# Recognizing an exposed strand on a peptidase A2 domain

An exposed β-strand poses a particular problem of recognition. Its backbone offers hydrogen bonds that almost any other strand could accept, so a binder must also suit the greasy and charged side chains around it. The target here, a peptidase A2 domain-containing protein from unclassified Nitrososphaerota, presented such a strand, and the starting design was a 66-residue minibinder.

Target sequence: MTNLQLTALNSRFYAPCTAHGEKIRNLHAMIDTGSNVTAVRSDICQDLSLLHAGTLPMGCVHGAHADMLVQRYFCTITLGKKDRRIIVYELGKLVEGGNAIDAILGLNMLEGCRMTLDWERMEGTLEV

Starting binder: RRRARLYSITLTIYRDAAGRPRYRLEVDAEVDGERRPLVLDLDREEIRRLDARLSSDGGPEMELDL

Structure prediction before any mutation:
Amino acid sequence: MTNLQLTALNSRFYAPCTAHGEKIRNLHAMIDTGSNVTAVRSDICQDLSLLHAGTLPMGCVHGAHADMLVQRYFCTITLGKKDRRIIVYELGKLVEGGNAIDAILGLNMLEGCRMTLDWERMEGTLEV
Amino acid sequence: RRRARLYSITLTIYRDAAGRPRYRLEVDAEVDGERRPLVLDLDREEIRRLDARLSSDGGPEMELDL
């Protein structure tokens, strides 16, 4: 069991993780328990030369129709001491509090974890 | 439902016997000026609603089923 210290910024919590393709890259990854999927910024997917996993309409996750296609990639993500080979969705540029967000960690990466968020101390931990 | 100020949460993500994801949420909250522990066990739709409120407000308030 590994305890990760989360970073708090603007009432959001970020986990330290790495993405693995042709290179290894640290991710500034926001935790999003409202998402079933994990997303990685488009330029990072390209920089790592991730293998394409096909495209989906943007609304397919909820069964609604979407007007945009979303690129997907195979990616190994290390969170704590665990590697998970998953499909990541391409993430457009997002900025939170003046910092670029590299990735969003969804429930498929958080499964089996125990996460504690403490707004009084602005601290968070993730047991992987 | 009542509004609560959250001080902390612990979220455990597990699967039930049928393999469906479940979300155990242990909350240290203040409701009507009283600090009280709450325990919720949610399905995916319920946790998605909760997370969206936490994210959109920039701070930890939610409506809880007490």

Every structure and outcome below reflects how a structure prediction model saw the interface, and none came from an experiment.

At the start, the binder's first strand paired with the target's stretch from Gly112 to Trp119, while its helix and a following loop met the target's Thr33, Gly34 and Asn36. Each round made one or more swaps in the running best binder and was judged against it.

## Round 1: Position 8

Changing serine 8 to aspartate made the binder less likely to bind, by the model. Ser8, in the first strand, had rested against the target's Asp118. The variant had no reliable pose, but repulsion between neighboring carboxylates was a plausible cause. The swap was dropped.

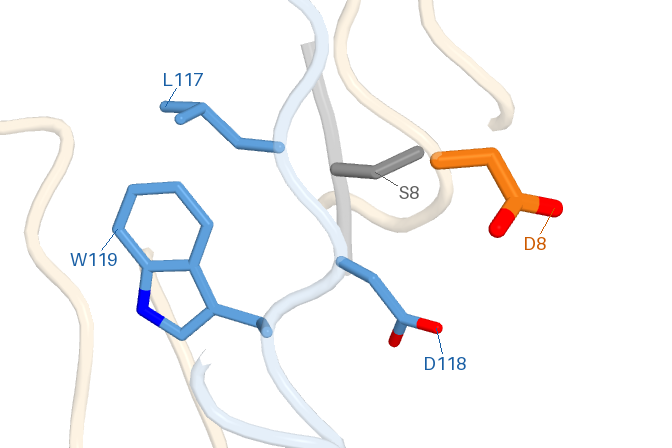
Serine 8 to aspartate near the target's Leu117, Asp118 and Trp119, with the old side chain gray, the new one orange and target residues blue. In every panel, a dashed line is a polar contact in that particular model; some don't hold up in repeat predictions, and the text doesn't count them.

## Round 2: Positions 7 and 11

Tyrosine 7 to proline, together with leucine 11 to proline, left the design far less likely to bind in the prediction. The original residues had made backbone hydrogen bonds with the target's Trp119 and Met115, respectively. Proline lacks an amide hydrogen and fits strands poorly, which probably explains why no trustworthy pose emerged. Neither swap was kept, and their separate costs were unknown.

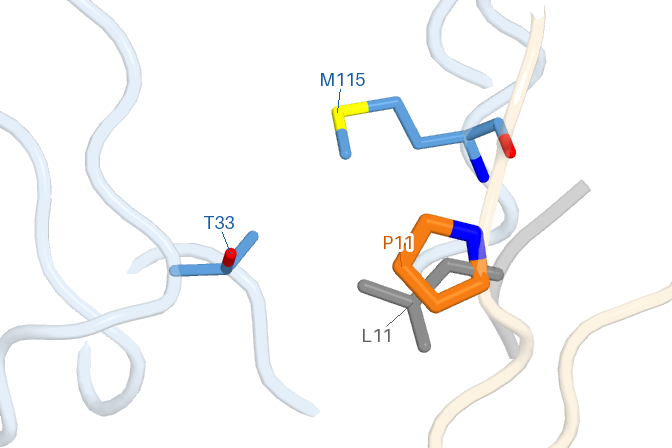
Leucine 11 to proline, laid onto the earlier design's pose, beside the target's Thr33 and Met115.

## Round 3: Position 11

With leucine 11 changed to isoleucine, the model found binding about as likely as before. Ile11 kept the backbone bond to the target's Met115 but lost leucine's side-chain contact with that residue and Thr33. The binder's Tyr23 shifted from the target's Leu107 to Thr33, perhaps compensating. Leucine stayed.

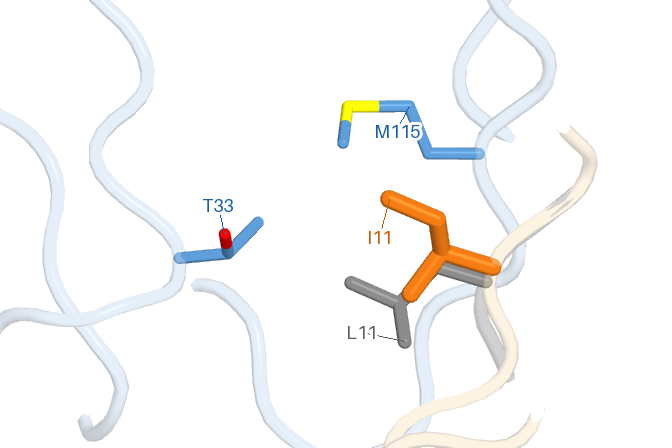
Leucine 11 to isoleucine, with the target's Thr33 and Met115.

## Round 4: Position 51

Aspartate 51 to glutamate left the predicted likelihood of binding essentially unchanged. The longer loop residue still hydrogen-bonded to the target's Thr33 but no longer touched Gly34. Both acids sat near the target's Asp32, so that like-charge pairing went unrelieved. The starting design remained the running best.

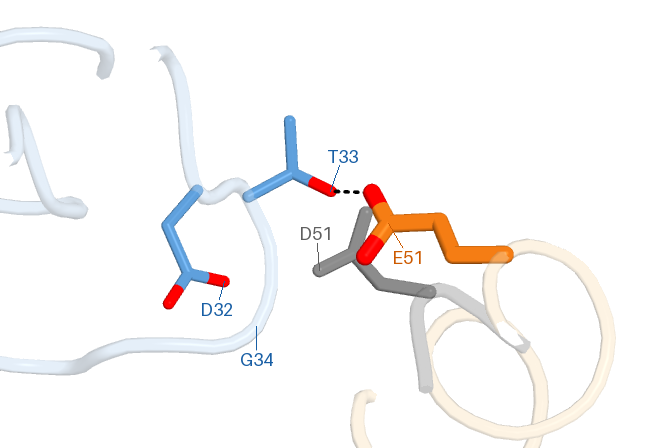
Aspartate 51 to glutamate near the target's Asp32, Thr33 and Gly34.

## Round 5: Positions 6 and 8

The model judged binding less likely after leucine 6 to lysine and serine 8 to glutamate. Leu6 had only grazed the target's Trp119, and Ser8 had lain against its Asp118. The variant could not be placed with confidence. An acid at position 8 was again suspect, although the lysine may have contributed. Both were discarded.

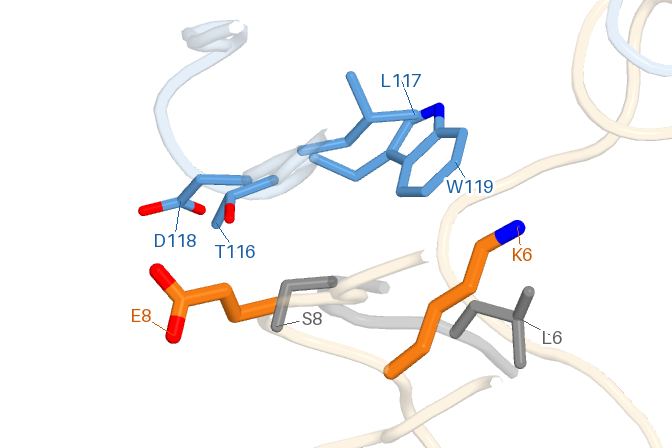
Leucine 6 to lysine and serine 8 to glutamate, with the target's Thr116 through Trp119.

## Round 6: Position 48

Arginine 48 to serine made the design far more likely to bind, by the model. From the helix, Arg48 had touched the target's Gly34 and hydrogen-bonded to its backbone, whereas serine made no lasting contact. Elsewhere, the binder's Tyr7 gained a backbone bond to the target's Glu120, and Leu11 lost touch with the target's Thr33. The strand may have settled differently, but the contacts did not explain so large a gain. This became the running best.

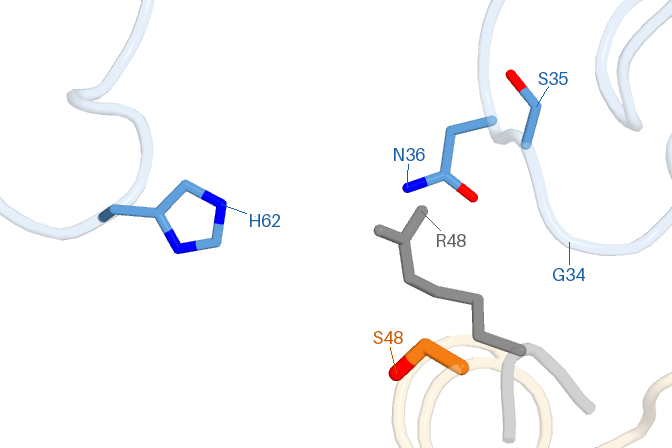
Arginine 48 to serine beside the target's Gly34, Ser35 and Asn36.

## Round 7: Position 11

After leucine 11 to valine, the design was predicted to be far less likely to bind. Valine kept the backbone bond to the target's Met115 and even added contact with that residue, but the binder's Tyr7 lost its new bond to the target's Glu120. Since isoleucine had been tolerated, branching alone was an unlikely cause. Valine may have been too small, though the contacts left this unclear. Leucine was retained.

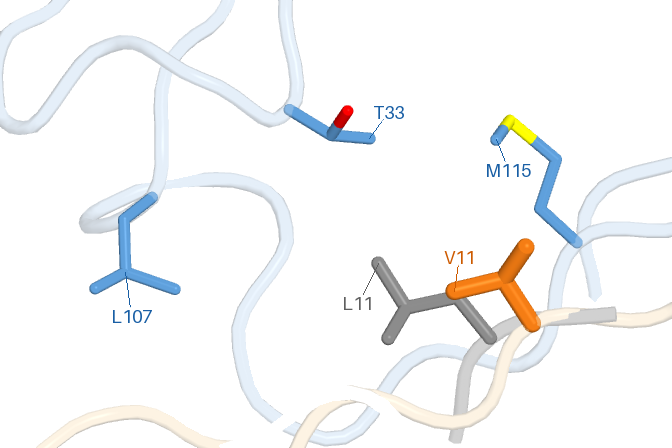
Leucine 11 to valine among the target's Thr33, Leu107 and Met115.

## Round 8: Position 13

Isoleucine 13 to alanine gave a binder that the model considered more likely to bind. This first-strand residue lost contact with the target's Leu110 but still touched Glu111 and kept its backbone bonds to Gly112 and Cys113. Farther along, the binder's Leu6 settled against the target's Trp119. A small side chain may have let the strands sit together more easily. The swap joined Ser48 in the running best.

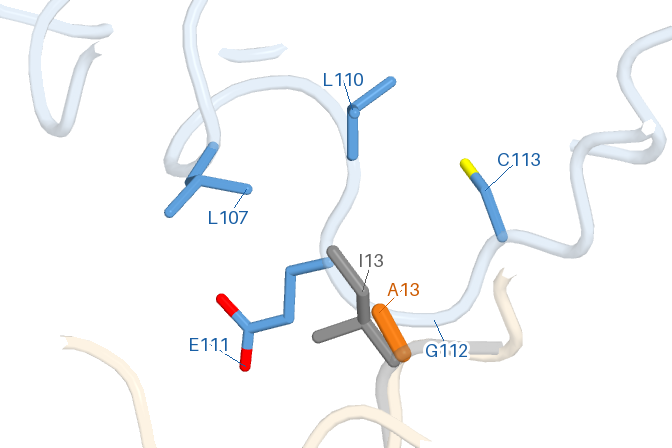
Isoleucine 13 to alanine, with the target's Leu107 and Leu110 through Cys113.

## Round 9: Positions 8 and 48

Serine 8 to arginine, combined with serine 48 to arginine, made predicted binding neither more nor less likely. Arg8 reached the target's Thr116 as well as Asp118. The restored Arg48 lay against the target's Gly34, Asn36 and Leu107, where serine had hardly engaged. Either the swaps offset each other, or arginine at 48 was harmless in this background. Neither was adopted.

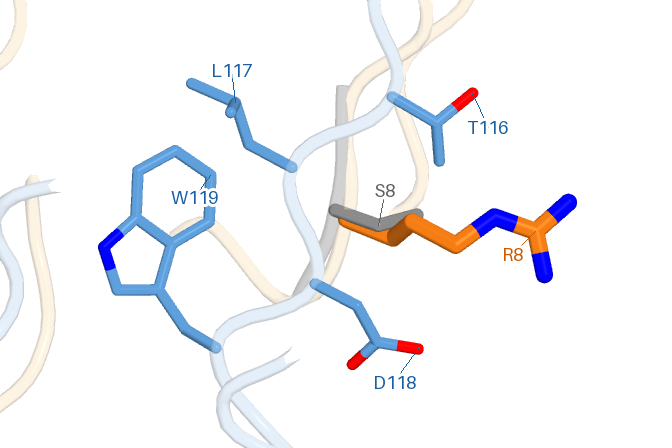
Serine 8 to arginine, with the target's Thr116 through Trp119.

## Round 10: Positions 7 and 10

The design was about as likely to bind, by the model, with tyrosine 7 changed to histidine and threonine 10 to isoleucine. His7 preserved the backbone bond to the target's Trp119 and added a hydrogen bond to Glu120. Ile10 still touched the target's Arg114 but, lacking a hydroxyl, gave up the bond to Thr116. The running best stood.

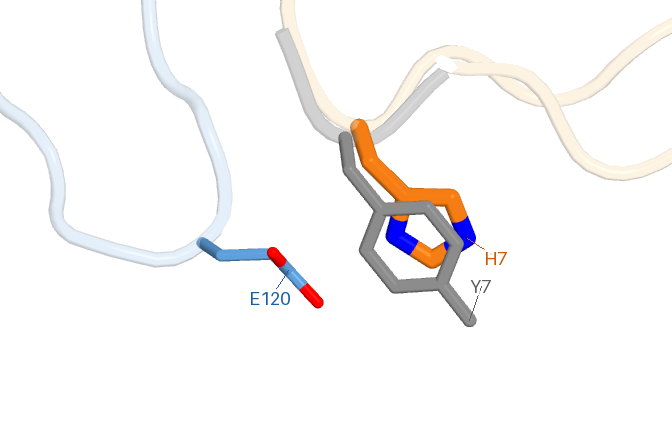
Tyrosine 7 to histidine beside the target's Glu120.

## Round 11: Position 10

On its own, threonine 10 to isoleucine also left the modelled chance of binding level. Contact with the target's Arg114 again survived while the hydrogen bond to Thr116 disappeared. That bond therefore seemed dispensable, and His7 had apparently added little in the previous round. Threonine stayed.

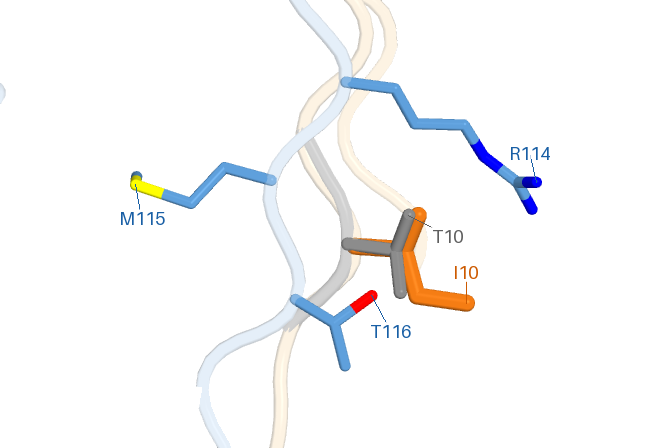
Threonine 10 to isoleucine near the target's Arg114, Met115 and Thr116.

## Round 12: Position 8

Serine 8 to arginine alone made no appreciable difference to the predicted likelihood of binding, and was not kept. Arginine extended serine's contact with the target's Asp118 to Thr116, without forming a salt bridge. This suggested that restoring Arg48 in round 9 had also been neutral, so the earlier benefit of Ser48 probably depended on the surrounding sequence.

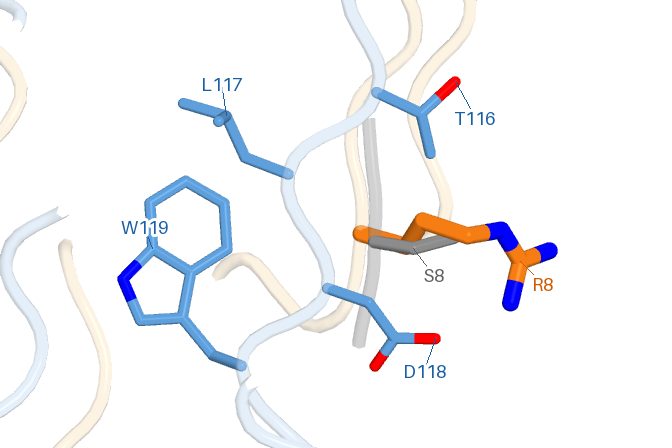
Serine 8 to arginine over the target's Thr116, Leu117, Asp118 and Trp119.

## Round 13: Position 15

Following lysine's substitution in the swap arginine 15 to lysine, the model rated binding about equally likely. Arg15, in the first strand, had formed a salt bridge with the target's Glu111, which the shorter lysine scarcely reached. The bridge thus appeared to contribute little. Arginine remained.

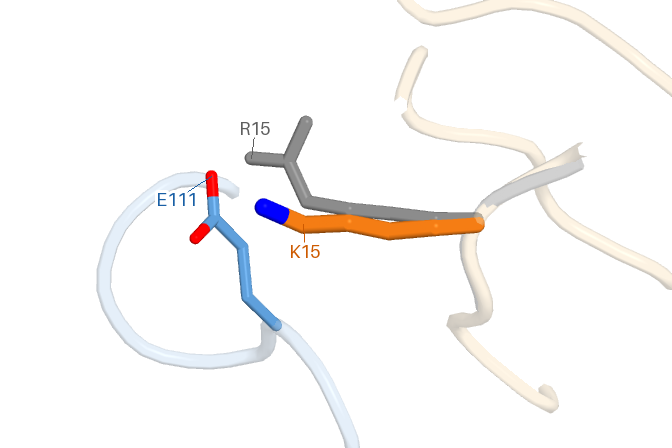
Arginine 15 to lysine near the target's Glu111.

## Round 14: Positions 7 and 35

Tyrosine 7 to phenylalanine and arginine 35 to tyrosine together yielded a design less likely to bind, by the model. Phe7 maintained the pairing with the target's Trp119 and added a backbone bond to Glu120. In the third strand, Tyr35 lost arginine's salt bridge to that glutamate and found no replacement. The lost bridge was the likelier cause, though this round could not separate the swaps. Both were dropped.

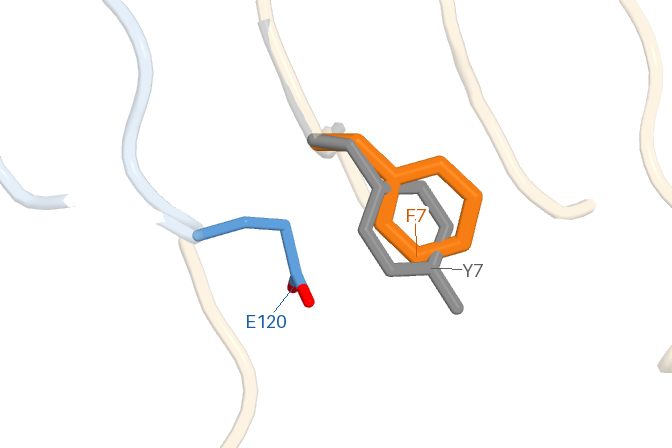
Tyrosine 7 to phenylalanine next to the target's Glu120.

## Round 15: Positions 54 and 60

With leucine 54 to tyrosine and proline 60 to valine, the model judged the design more likely to bind. In the fourth strand, Leu54 had by now been touching the target's Ser11, and the larger tyrosine reached Arg12 too. In the fifth, Val60 lay against the target's Trp119 as proline had. Broader aromatic contact or valine's preference for strands could have helped, but neither swap was tested alone. Both entered the running best.

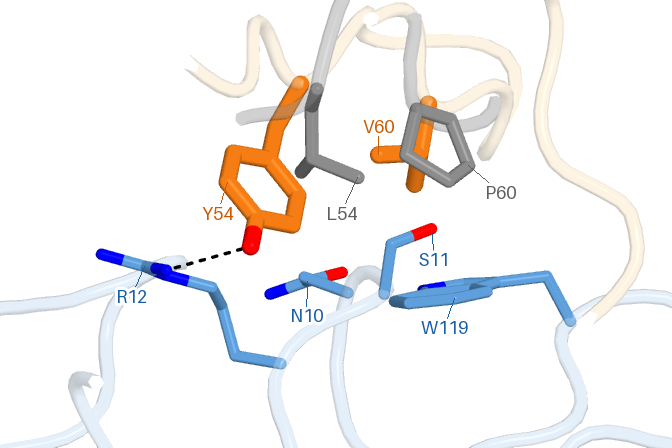
Leucine 54 to tyrosine and proline 60 to valine, with the target's Asn10, Ser11, Arg12 and Trp119.

## Round 16: Position 11

In this background, leucine 11 to isoleucine left the design about as likely to bind as before, according to the model. Both residues touched the target's Thr33 and paired with its Met115, although the variant lost a hydrogen bond between the binder's Thr12 and the target's Arg114. Side chains of this size seemed interchangeable here, and leucine stayed.

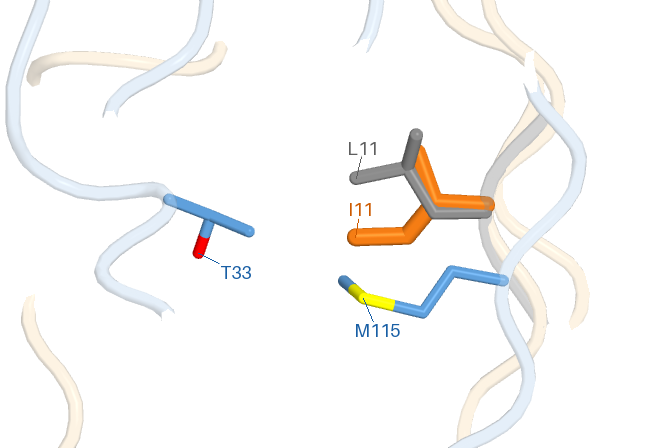
Leucine 11 to isoleucine beside the target's Thr33 and Met115.

## Round 17: Position 44

The predicted chance of binding held steady when the swap was arginine 44 to glutamine. Either helix residue leaned against the target's Asn36, suggesting that this contact did not need a positive charge. The running best was unchanged.

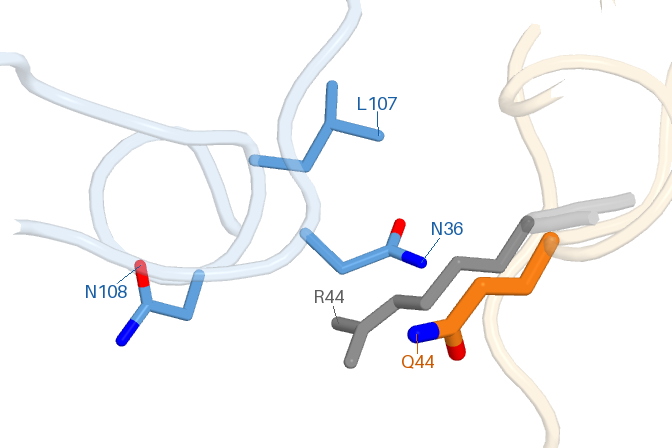
Arginine 44 to glutamine near the target's Asn36, Leu107 and Asn108.

## Round 18: Position 35

Arginine 35 to isoleucine made binding less likely in the model's view, and was rejected. The salt bridge to the target's Glu120 vanished, as did the links from the binder's Thr12 and Glu26 to the target's Arg114. The binder's Asp28 also moved out of its like-charge pairing with the target's Glu120, evidently without making up the loss. Together with round 14, this pointed to a useful role for the positive charge at 35.

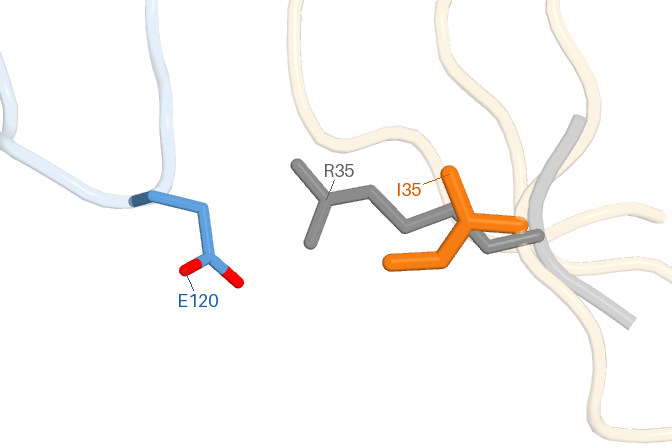
Arginine 35 to isoleucine, with the target's Glu120.

## Round 19: Positions 9 and 13

Isoleucine 9 to arginine, paired with alanine 13 to phenylalanine, left the binder far less likely to bind, by the model. Arg9 kept isoleucine's contacts but set a charge against the target's hydrophobic Leu117 and Trp119. Phe13 pressed against the target's Gly112 and lost the backbone bond to it. The binder's Glu26, Ile47 and Tyr54 also lost contacts, while Asp51 and Ser55 gained some. Misplaced charge, excess bulk or both could have been responsible, and neither swap was kept.

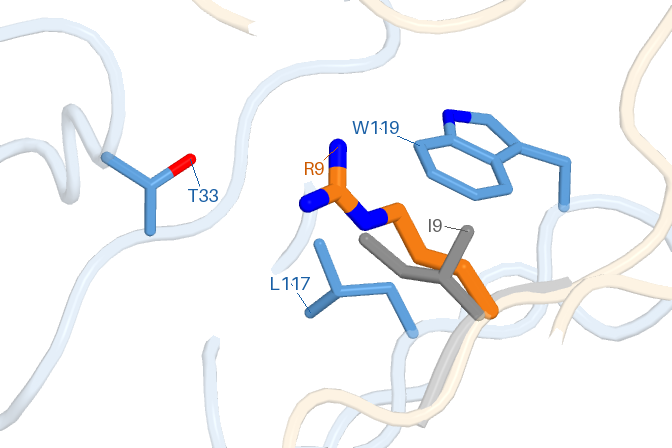
Isoleucine 9 to arginine among the target's Thr33, Leu117 and Trp119.

## The final design and what the target favors

The overall best came from round 15 and carried Ala13, Ser48, Tyr54 and Val60. It had a confidently predicted interface and was far more likely to bind than the start, by the model.

Final binder: RRRARLYSITLTAYRDAAGRPRYRLEVDAEVDGERRPLVLDLDREEISRLDARYSSDGGVEMELDL

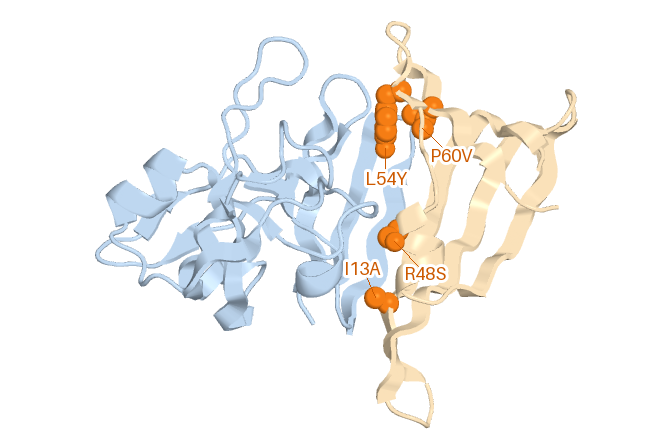
The final complex, with the target pale blue, the binder pale orange and side chains that differ from the start as orange spheres.

The predictions favored an unbroken, proline-free strand, with binder positions 7, 9, 11 and 13 pairing with the target's backbone from Trp119 to Gly112. Position 11 suited leucine or isoleucine but not valine, and position 13 did best with alanine. Hydrophobic residues at 6, 9 and 60 gathered around the target's Trp119.

Beside the strand, the model favored arginine at 35 opposite the target's Glu120, and Tyr54 with Val60 as a pair. Serine at 48 helped greatly at first, though arginine was later tolerated. Positions 10, 15, 44 and 51 accepted the alternatives tried.

The predictions argued against an acid at binder position 8, facing the target's Asp118, and against losing the charge at 35. They also disfavored combining a charge at 9 with a bulky ring at 13.